Our starting design was a 119-residue nanobody, and it sat against its target, a PqqD family protein from unclassified Theionarchaea, mainly through CDR2 and the neighbouring framework.

The target sequence: MRLFVVKTGGRTLRVRKEDFGCAILDRDLYVEGNETVYKVLELFSQGKTLEEAIHILAERENASPEEVRKDVLSLIKMFNDFGWFCEFTETEGE

The starting nanobody: QVQLVESGGGLVQAGGSLRLSCAASGYTLSNYRIGWYRQAPGKERELVAGIFSDGIIKYYADSVKGRFTISRDNAKNTVYLQMNSLKPEDTAVYYCAAGKGLRSPFHYWGQGTQVTVSS

Numbering runs sequentially along each chain, not by an antibody scheme. Every structure and outcome here was computed, and none was confirmed by experiment.

The binder's K58, Y60 and D62 made backbone hydrogen bonds to the target's E32, Y30 and D28, along a strand and its adjoining loop. Beside them, binder residues F52, I57 and Y59 covered a hydrophobic patch formed by the target's L29, V31, M78, F79 and F82. The binder's R33 formed a salt bridge with target D81, and its CDR3 reached target K77 through L102. Each variant mutated the binder, starting from the best design so far.

## Variant 1: Y59F + R103G

We began with Y59F + R103G. Y59, in CDR2, lay against the target's L29, V31 and F82, while R103, in CDR3, only grazed its N80, D81 and C86. With both mutations in place, binding was expected to decrease relative to the starting design, which we kept. No reliable pose emerged. The tyrosine hydroxyl may have mattered, or glycine may have loosened CDR3, but the pair could not be separated.

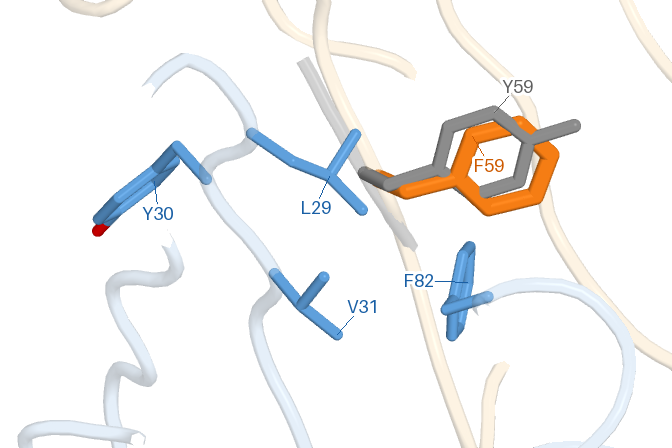
Y59F beside target L29, V31 and F82, with the old side chain in gray, the new one in orange and the target's residues in blue. These views use one predicted model apiece and draw its polar contacts as dashes; the text counts only contacts that most of the models share.

## Variant 2: F52Y

F52, in CDR2, rested on the target's helical residues M78, D81 and F82. Given F52Y, predicted binding rose, and this became the best design so far. Tyrosine kept that packing and added a hydrogen bond to D81, while binder I56 gained a backbone hydrogen bond to target N34. A ring with a polar tip probably suited this spot, where hydrophobic surface meets a carboxylate.

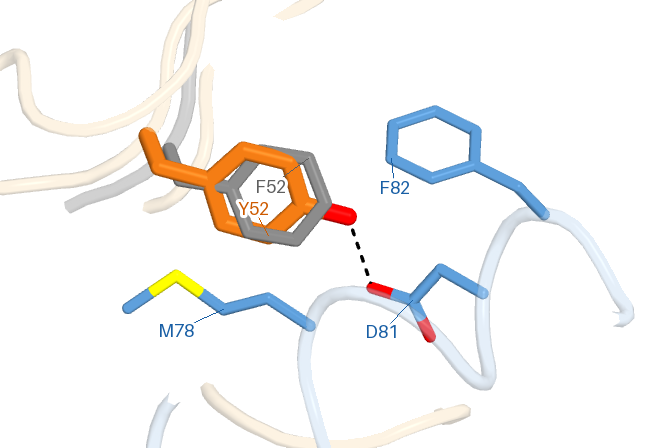
F52Y with target M78, D81 and F82.

## Variant 3: L102V

Next came L102V, shortening the CDR3 leucine that leaned on target K77. This variant was predicted to bind about as tightly as the best design so far, and was not carried forward. Valine left K77 and merely brushed target D81, suggesting that the leucine's contact had contributed little.

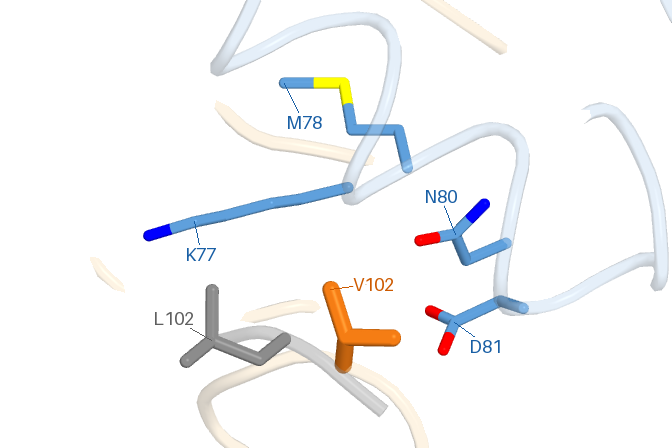
L102V near target K77 and D81.

## Variant 4: I57M + L102P

In CDR2, I57 was nestled against the target's V37, M78, F79 and F82, and L102 still touched its K77. We evaluated I57M + L102P, and the predicted effect was favorable, so both mutations stayed. Methionine kept the isoleucine's partners and also reached target V31, while binder K58 now packed against target E32. Proline only skimmed target D81. The longer, flexible methionine plausibly filled the hydrophobic pocket better, though proline might also have helped by stiffening CDR3.

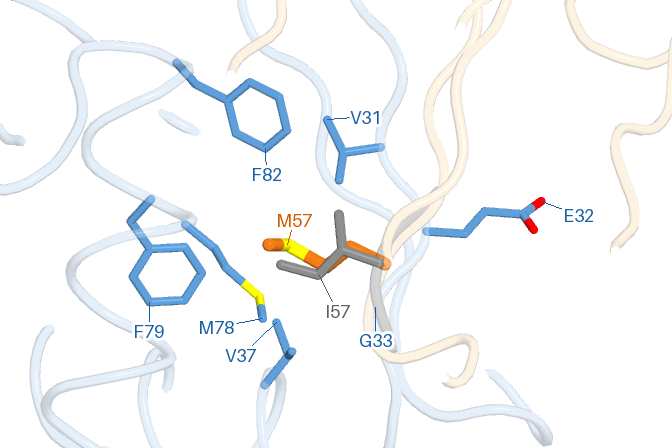
I57M among target V31, V37, M78, F79 and F82.

## Variant 5: Y59R

Y59R changed only the tyrosine covering the target's L29, V31 and F82. With this mutation, binding was expected to fall far below that of the best design so far, and we dropped it. The complex could not be modelled with confidence. A likely reason is that arginine put a charge on a greasy surface and took away the ring that had fitted there.

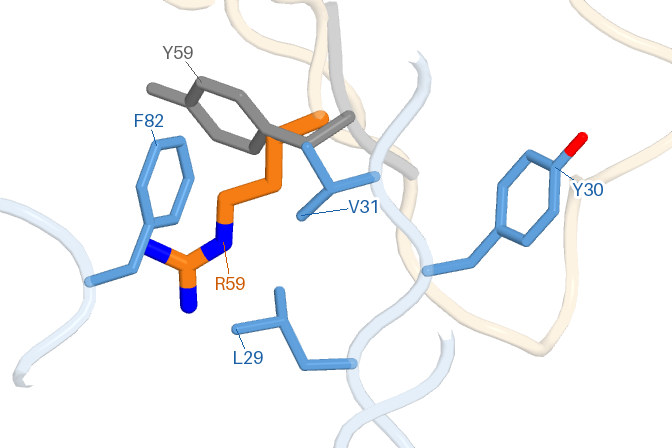
Y59R with target L29, V31 and F82.

## Variant 6: Y59W + G101K

Y59W + G101K enlarged that same ring over target L29, V31 and F82, and changed a CDR3 glycine with no lasting target contact. Predicted binding dropped, and neither mutation was kept. Tryptophan held L29 and F82 but lost V31, and lysine found no steady partner. The binder's Y52 also lost target F82, and its K58 stopped packing on target E32. The bulkier ring may have displaced its neighbours, although an effect of G101K could not be excluded.

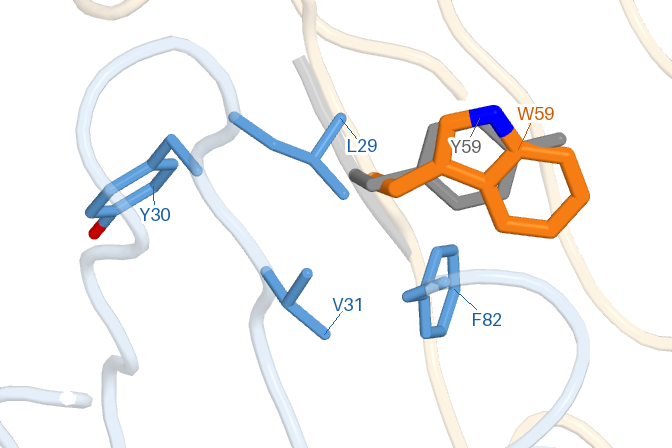
Y59W with target L29, V31 and F82.

## Variant 7: I56P

I56, in CDR2, touched target M78 and made a backbone hydrogen bond to target N34. As for I56P, it was predicted to bind much more loosely, and was set aside. Proline still lay against N34 and M78, but the hydrogen bond was gone. Proline has no backbone NH and restricts the chain's shape, and either property could explain the loss.

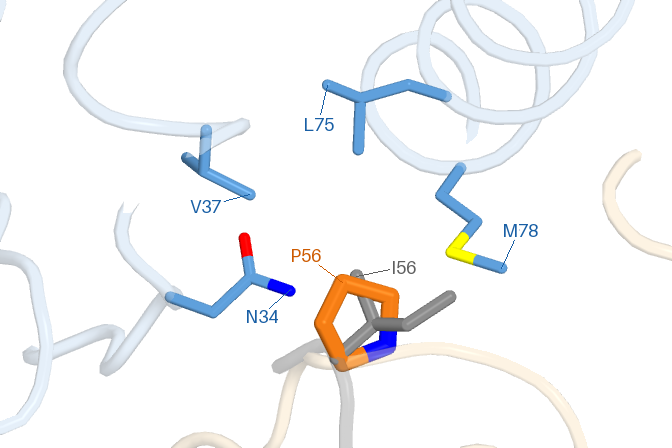
I56P beside target N34 and M78.

## Variant 8: Y52P

Y52 packed against the target's M78, D81 and F82 and hydrogen-bonded to D81. When Y52P was assessed, the computed verdict was unfavorable, so tyrosine remained. Proline retained only M78. Binder M57 picked up target W84, but binder K58 lost its packing on target E32. Presumably the small ring could neither cover F82 nor reach the carboxylate.

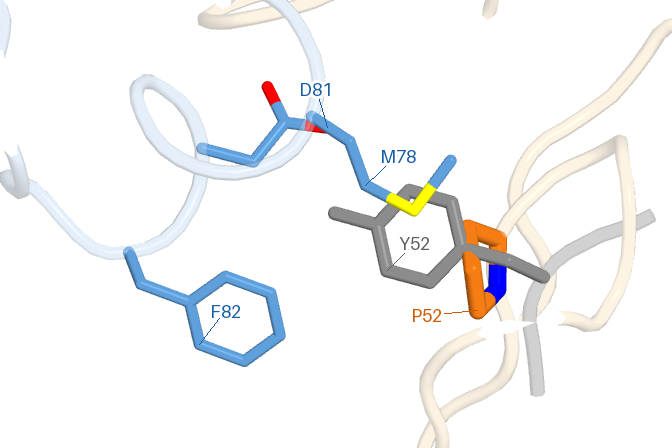
Y52P with target M78, D81 and F82.

## Variant 9: P102F + R103Q

P102F + R103Q took us back to CDR3, where both original residues made only glancing contact with target D81. With this pair, binding was expected to stay level with the best design so far, which we retained. Phenylalanine settled on the target's K77 and M78, while glutamine had no stable contact. Either these positions mattered little, or a gain at one offset a loss at the other.

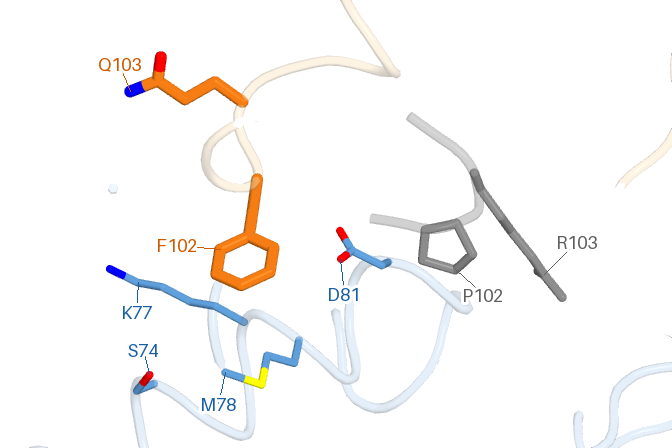
P102F + R103Q near target K77, M78 and D81, with the old binder laid onto the new pose.

## Variant 10: I56Y + Y59L + R103Y

Here we had I56Y + Y59L + R103Y. On the target, I56 had engaged N34 and M78, Y59 had covered L29, V31 and F82, and R103 had grazed D81. Given these mutations, predicted binding fell sharply, and all were discarded. There was no trustworthy pose to inspect. Crowding at 56 or losing the ring at 59 seemed plausible causes, but no single mutation could be blamed.

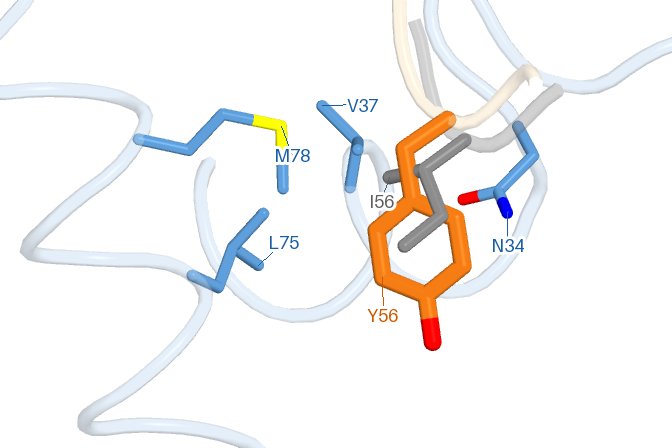
I56Y with target N34, V37, L75 and M78.

## Variant 11: I56V

I56V trimmed one carbon from the residue that touched target M78 and bonded through its backbone to target N34. This variant was predicted to bind much like the best design so far, and was not adopted. Valine preserved both interactions, although binder M57 lost target V37. Set beside the proline result, this suggested that the backbone at 56 mattered more than that extra carbon.

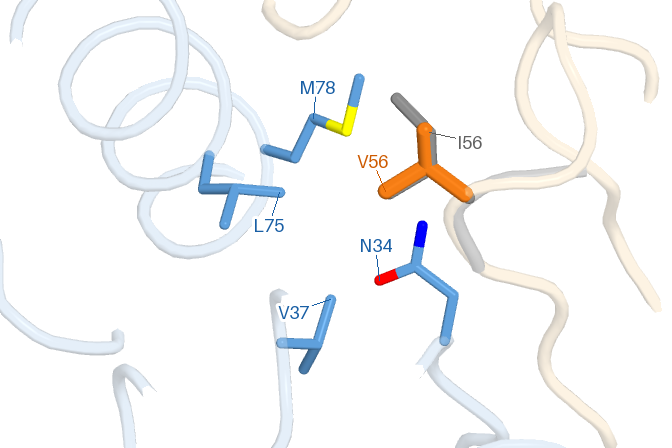
I56V beside target N34, V37 and M78.

## Variant 12: D54G + I56V + G101Y

D54G + I56V + G101Y combined that trim, next to target N34 and M78, with mutations in CDR2 and CDR3 at positions that then had no steady target contact. The computed effect on binding was favorable, and all three went forward. Valine again preserved the isoleucine's interactions, and neither G54 nor Y101 gained a lasting partner. Because I56V alone had been neutral, the gain probably involved the other mutations, perhaps through loop shape, but the contacts did not explain it.

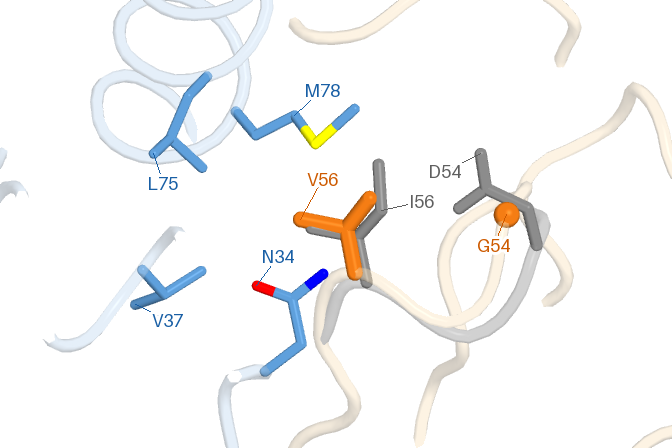
I56V and D54G, with target N34, V37, L75 and M78.

## Variant 13: H107E

H107, toward the end of CDR3, had no persistent contact with the target. Once H107E was introduced, binding was expected to increase, and this became the best design so far. Glutamate made no steady contact either, so the interface offered no explanation. An indirect effect through charge or loop conformation was only a guess.

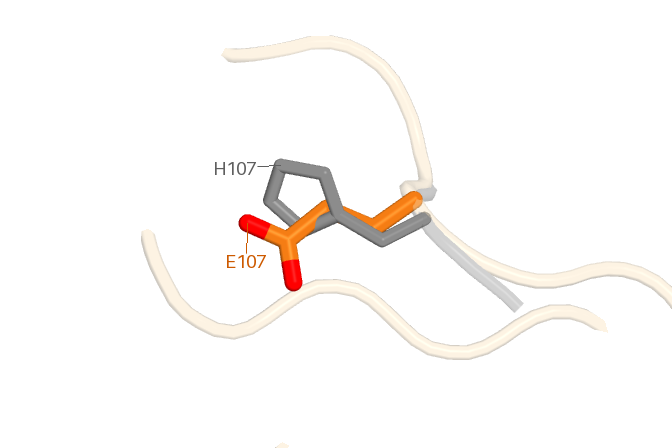
H107E, with no target residue close enough to be drawn.

## Variant 14: K100R

K100 was another CDR3 residue without a stable partner on the target. Given K100R, predicted binding stayed level, and we kept lysine. Arginine also stayed clear of the target, and exchanging one positive side chain for another there presumably changed little.

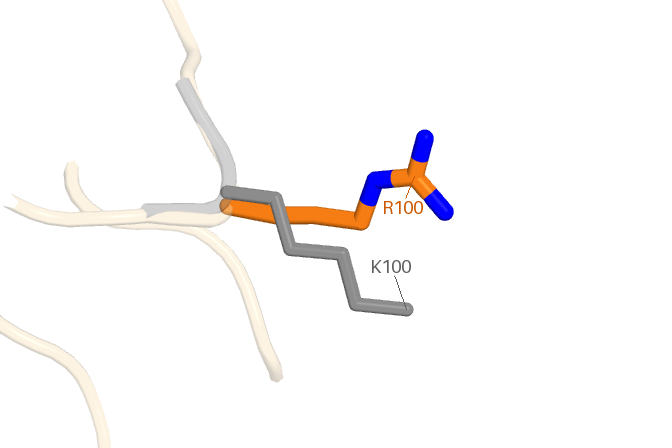
K100R, with no target residue near enough to show.

## Variant 15: M57Y

M57 sat among the target's V31, V37, M78, F79 and F82. With M57Y, the binder was predicted to hold the target far more loosely, so methionine stayed. No convincing pose was found. A pocket that had accepted isoleucine and methionine probably could not accommodate a rigid ring with a polar tip.

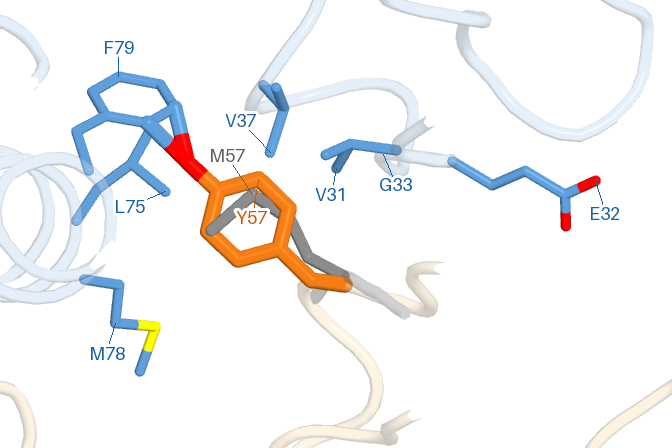
M57Y among target V31, V37, M78 and F79.

## Variant 16: G55A + Y59G

In CDR2, G55 lightly touched target N34, and Y59 still covered target L29, V31 and F82. We evaluated G55A + Y59G, and the prediction was strongly unfavorable, so neither was retained. The binder had no dependable placement. Removing the whole side chain at 59 likely left the hydrophobic patch bare, though alanine may also have strained the turn at 55.

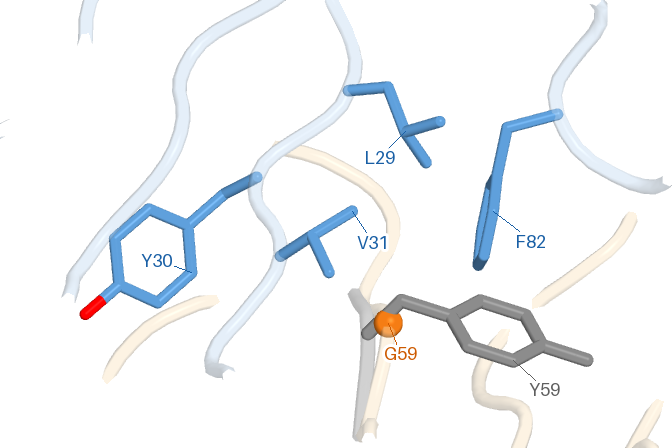
Y59G with target L29, V31 and F82.

## Variant 17: Y52N + Y59V

Y52N + Y59V replaced both tyrosines flanking target F82. Y52 had also touched target M78 and hydrogen-bonded to D81, and Y59 had reached target L29 and V31. With both replaced, binding was expected to decrease steeply, and the best design so far stood. The pose was too uncertain to read. The smaller side chains probably could not span the same surface, but their separate effects were unknown.

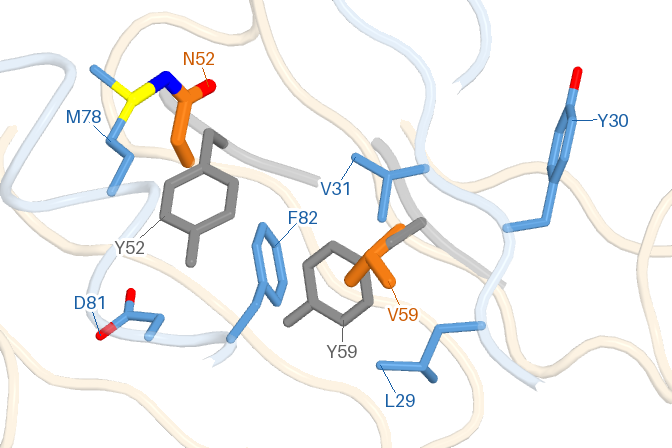
Y59V and Y52N, with target L29, V31, M78, D81 and F82.

## Variant 18: Y59H + P102L

Y59H + P102L changed the ring over target L29, V31 and F82, along with a proline that by now rested on target K77 and M78. Given this pair, predicted binding dropped a long way, and we left it behind. Leucine kept the proline's contacts, but histidine lost L29, and binder K58 no longer packed on target E32. That pointed toward the smaller, more polar ring as the likelier cause, without isolating it.

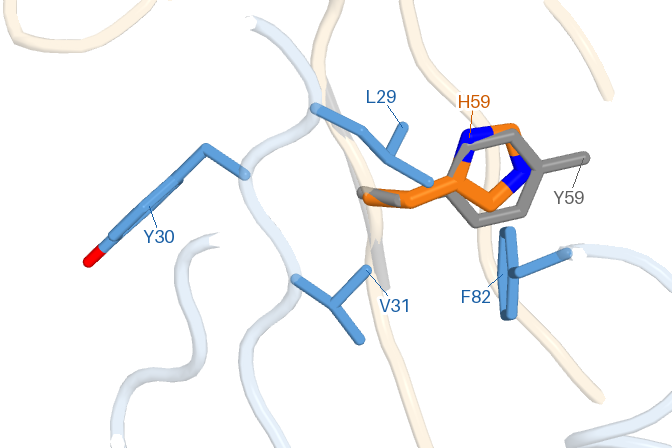
Y59H with target L29, V31 and F82.

## The overall best design

The best design came from variant 13 and carried F52Y + D54G + I56V + I57M + G101Y + L102P + H107E. It was predicted to bind far better than the start, with a confidently modelled interface.

Its sequence: QVQLVESGGGLVQAGGSLRLSCAASGYTLSNYRIGWYRQAPGKERELVAGIYSGGVMKYYADSVKGRFTISRDNAKNTVYLQMNSLKPEDTAVYYCAAGKYPRSPFEYWGQGTQVTVSS

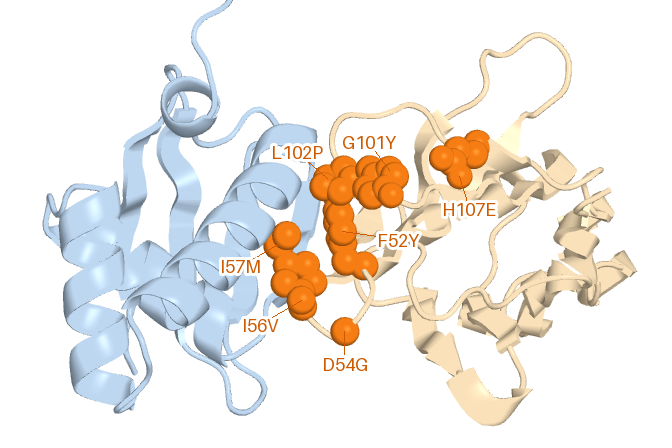
The whole final complex, with the target in pale blue, the binder in pale orange and side chains that differ from the start as orange spheres.

So what did this target want? The predictions favored a binder that kept its backbone paired with the target's D28, Y30, E32 and N34, through binder positions 62, 60, 58 and 56. In the final model, binder K58 added a salt bridge to E32, and binder K65 lay against Y30. Isoleucine or valine served at 56.

Over the hydrophobic patch, the predictions favored tyrosine at binder position 52, to cover target M78 and F82 and hydrogen-bond to D81, and a flexible, nonpolar side chain at 57, with methionine in the best design. They also favored tyrosine at 59: every variant replacing it fared worse, although only arginine was tried alone. CDR3 seemed more forgiving. Binder P102 and R103 ended up against the target helix around K77, yet several side chains were tolerated at 102, and the modelled benefit of E107 came without direct contact.

What the predictions disfavored was proline at 52 or 56, tyrosine in the pocket at 57, and giving up the tyrosine at 59, most clearly for a charged side chain.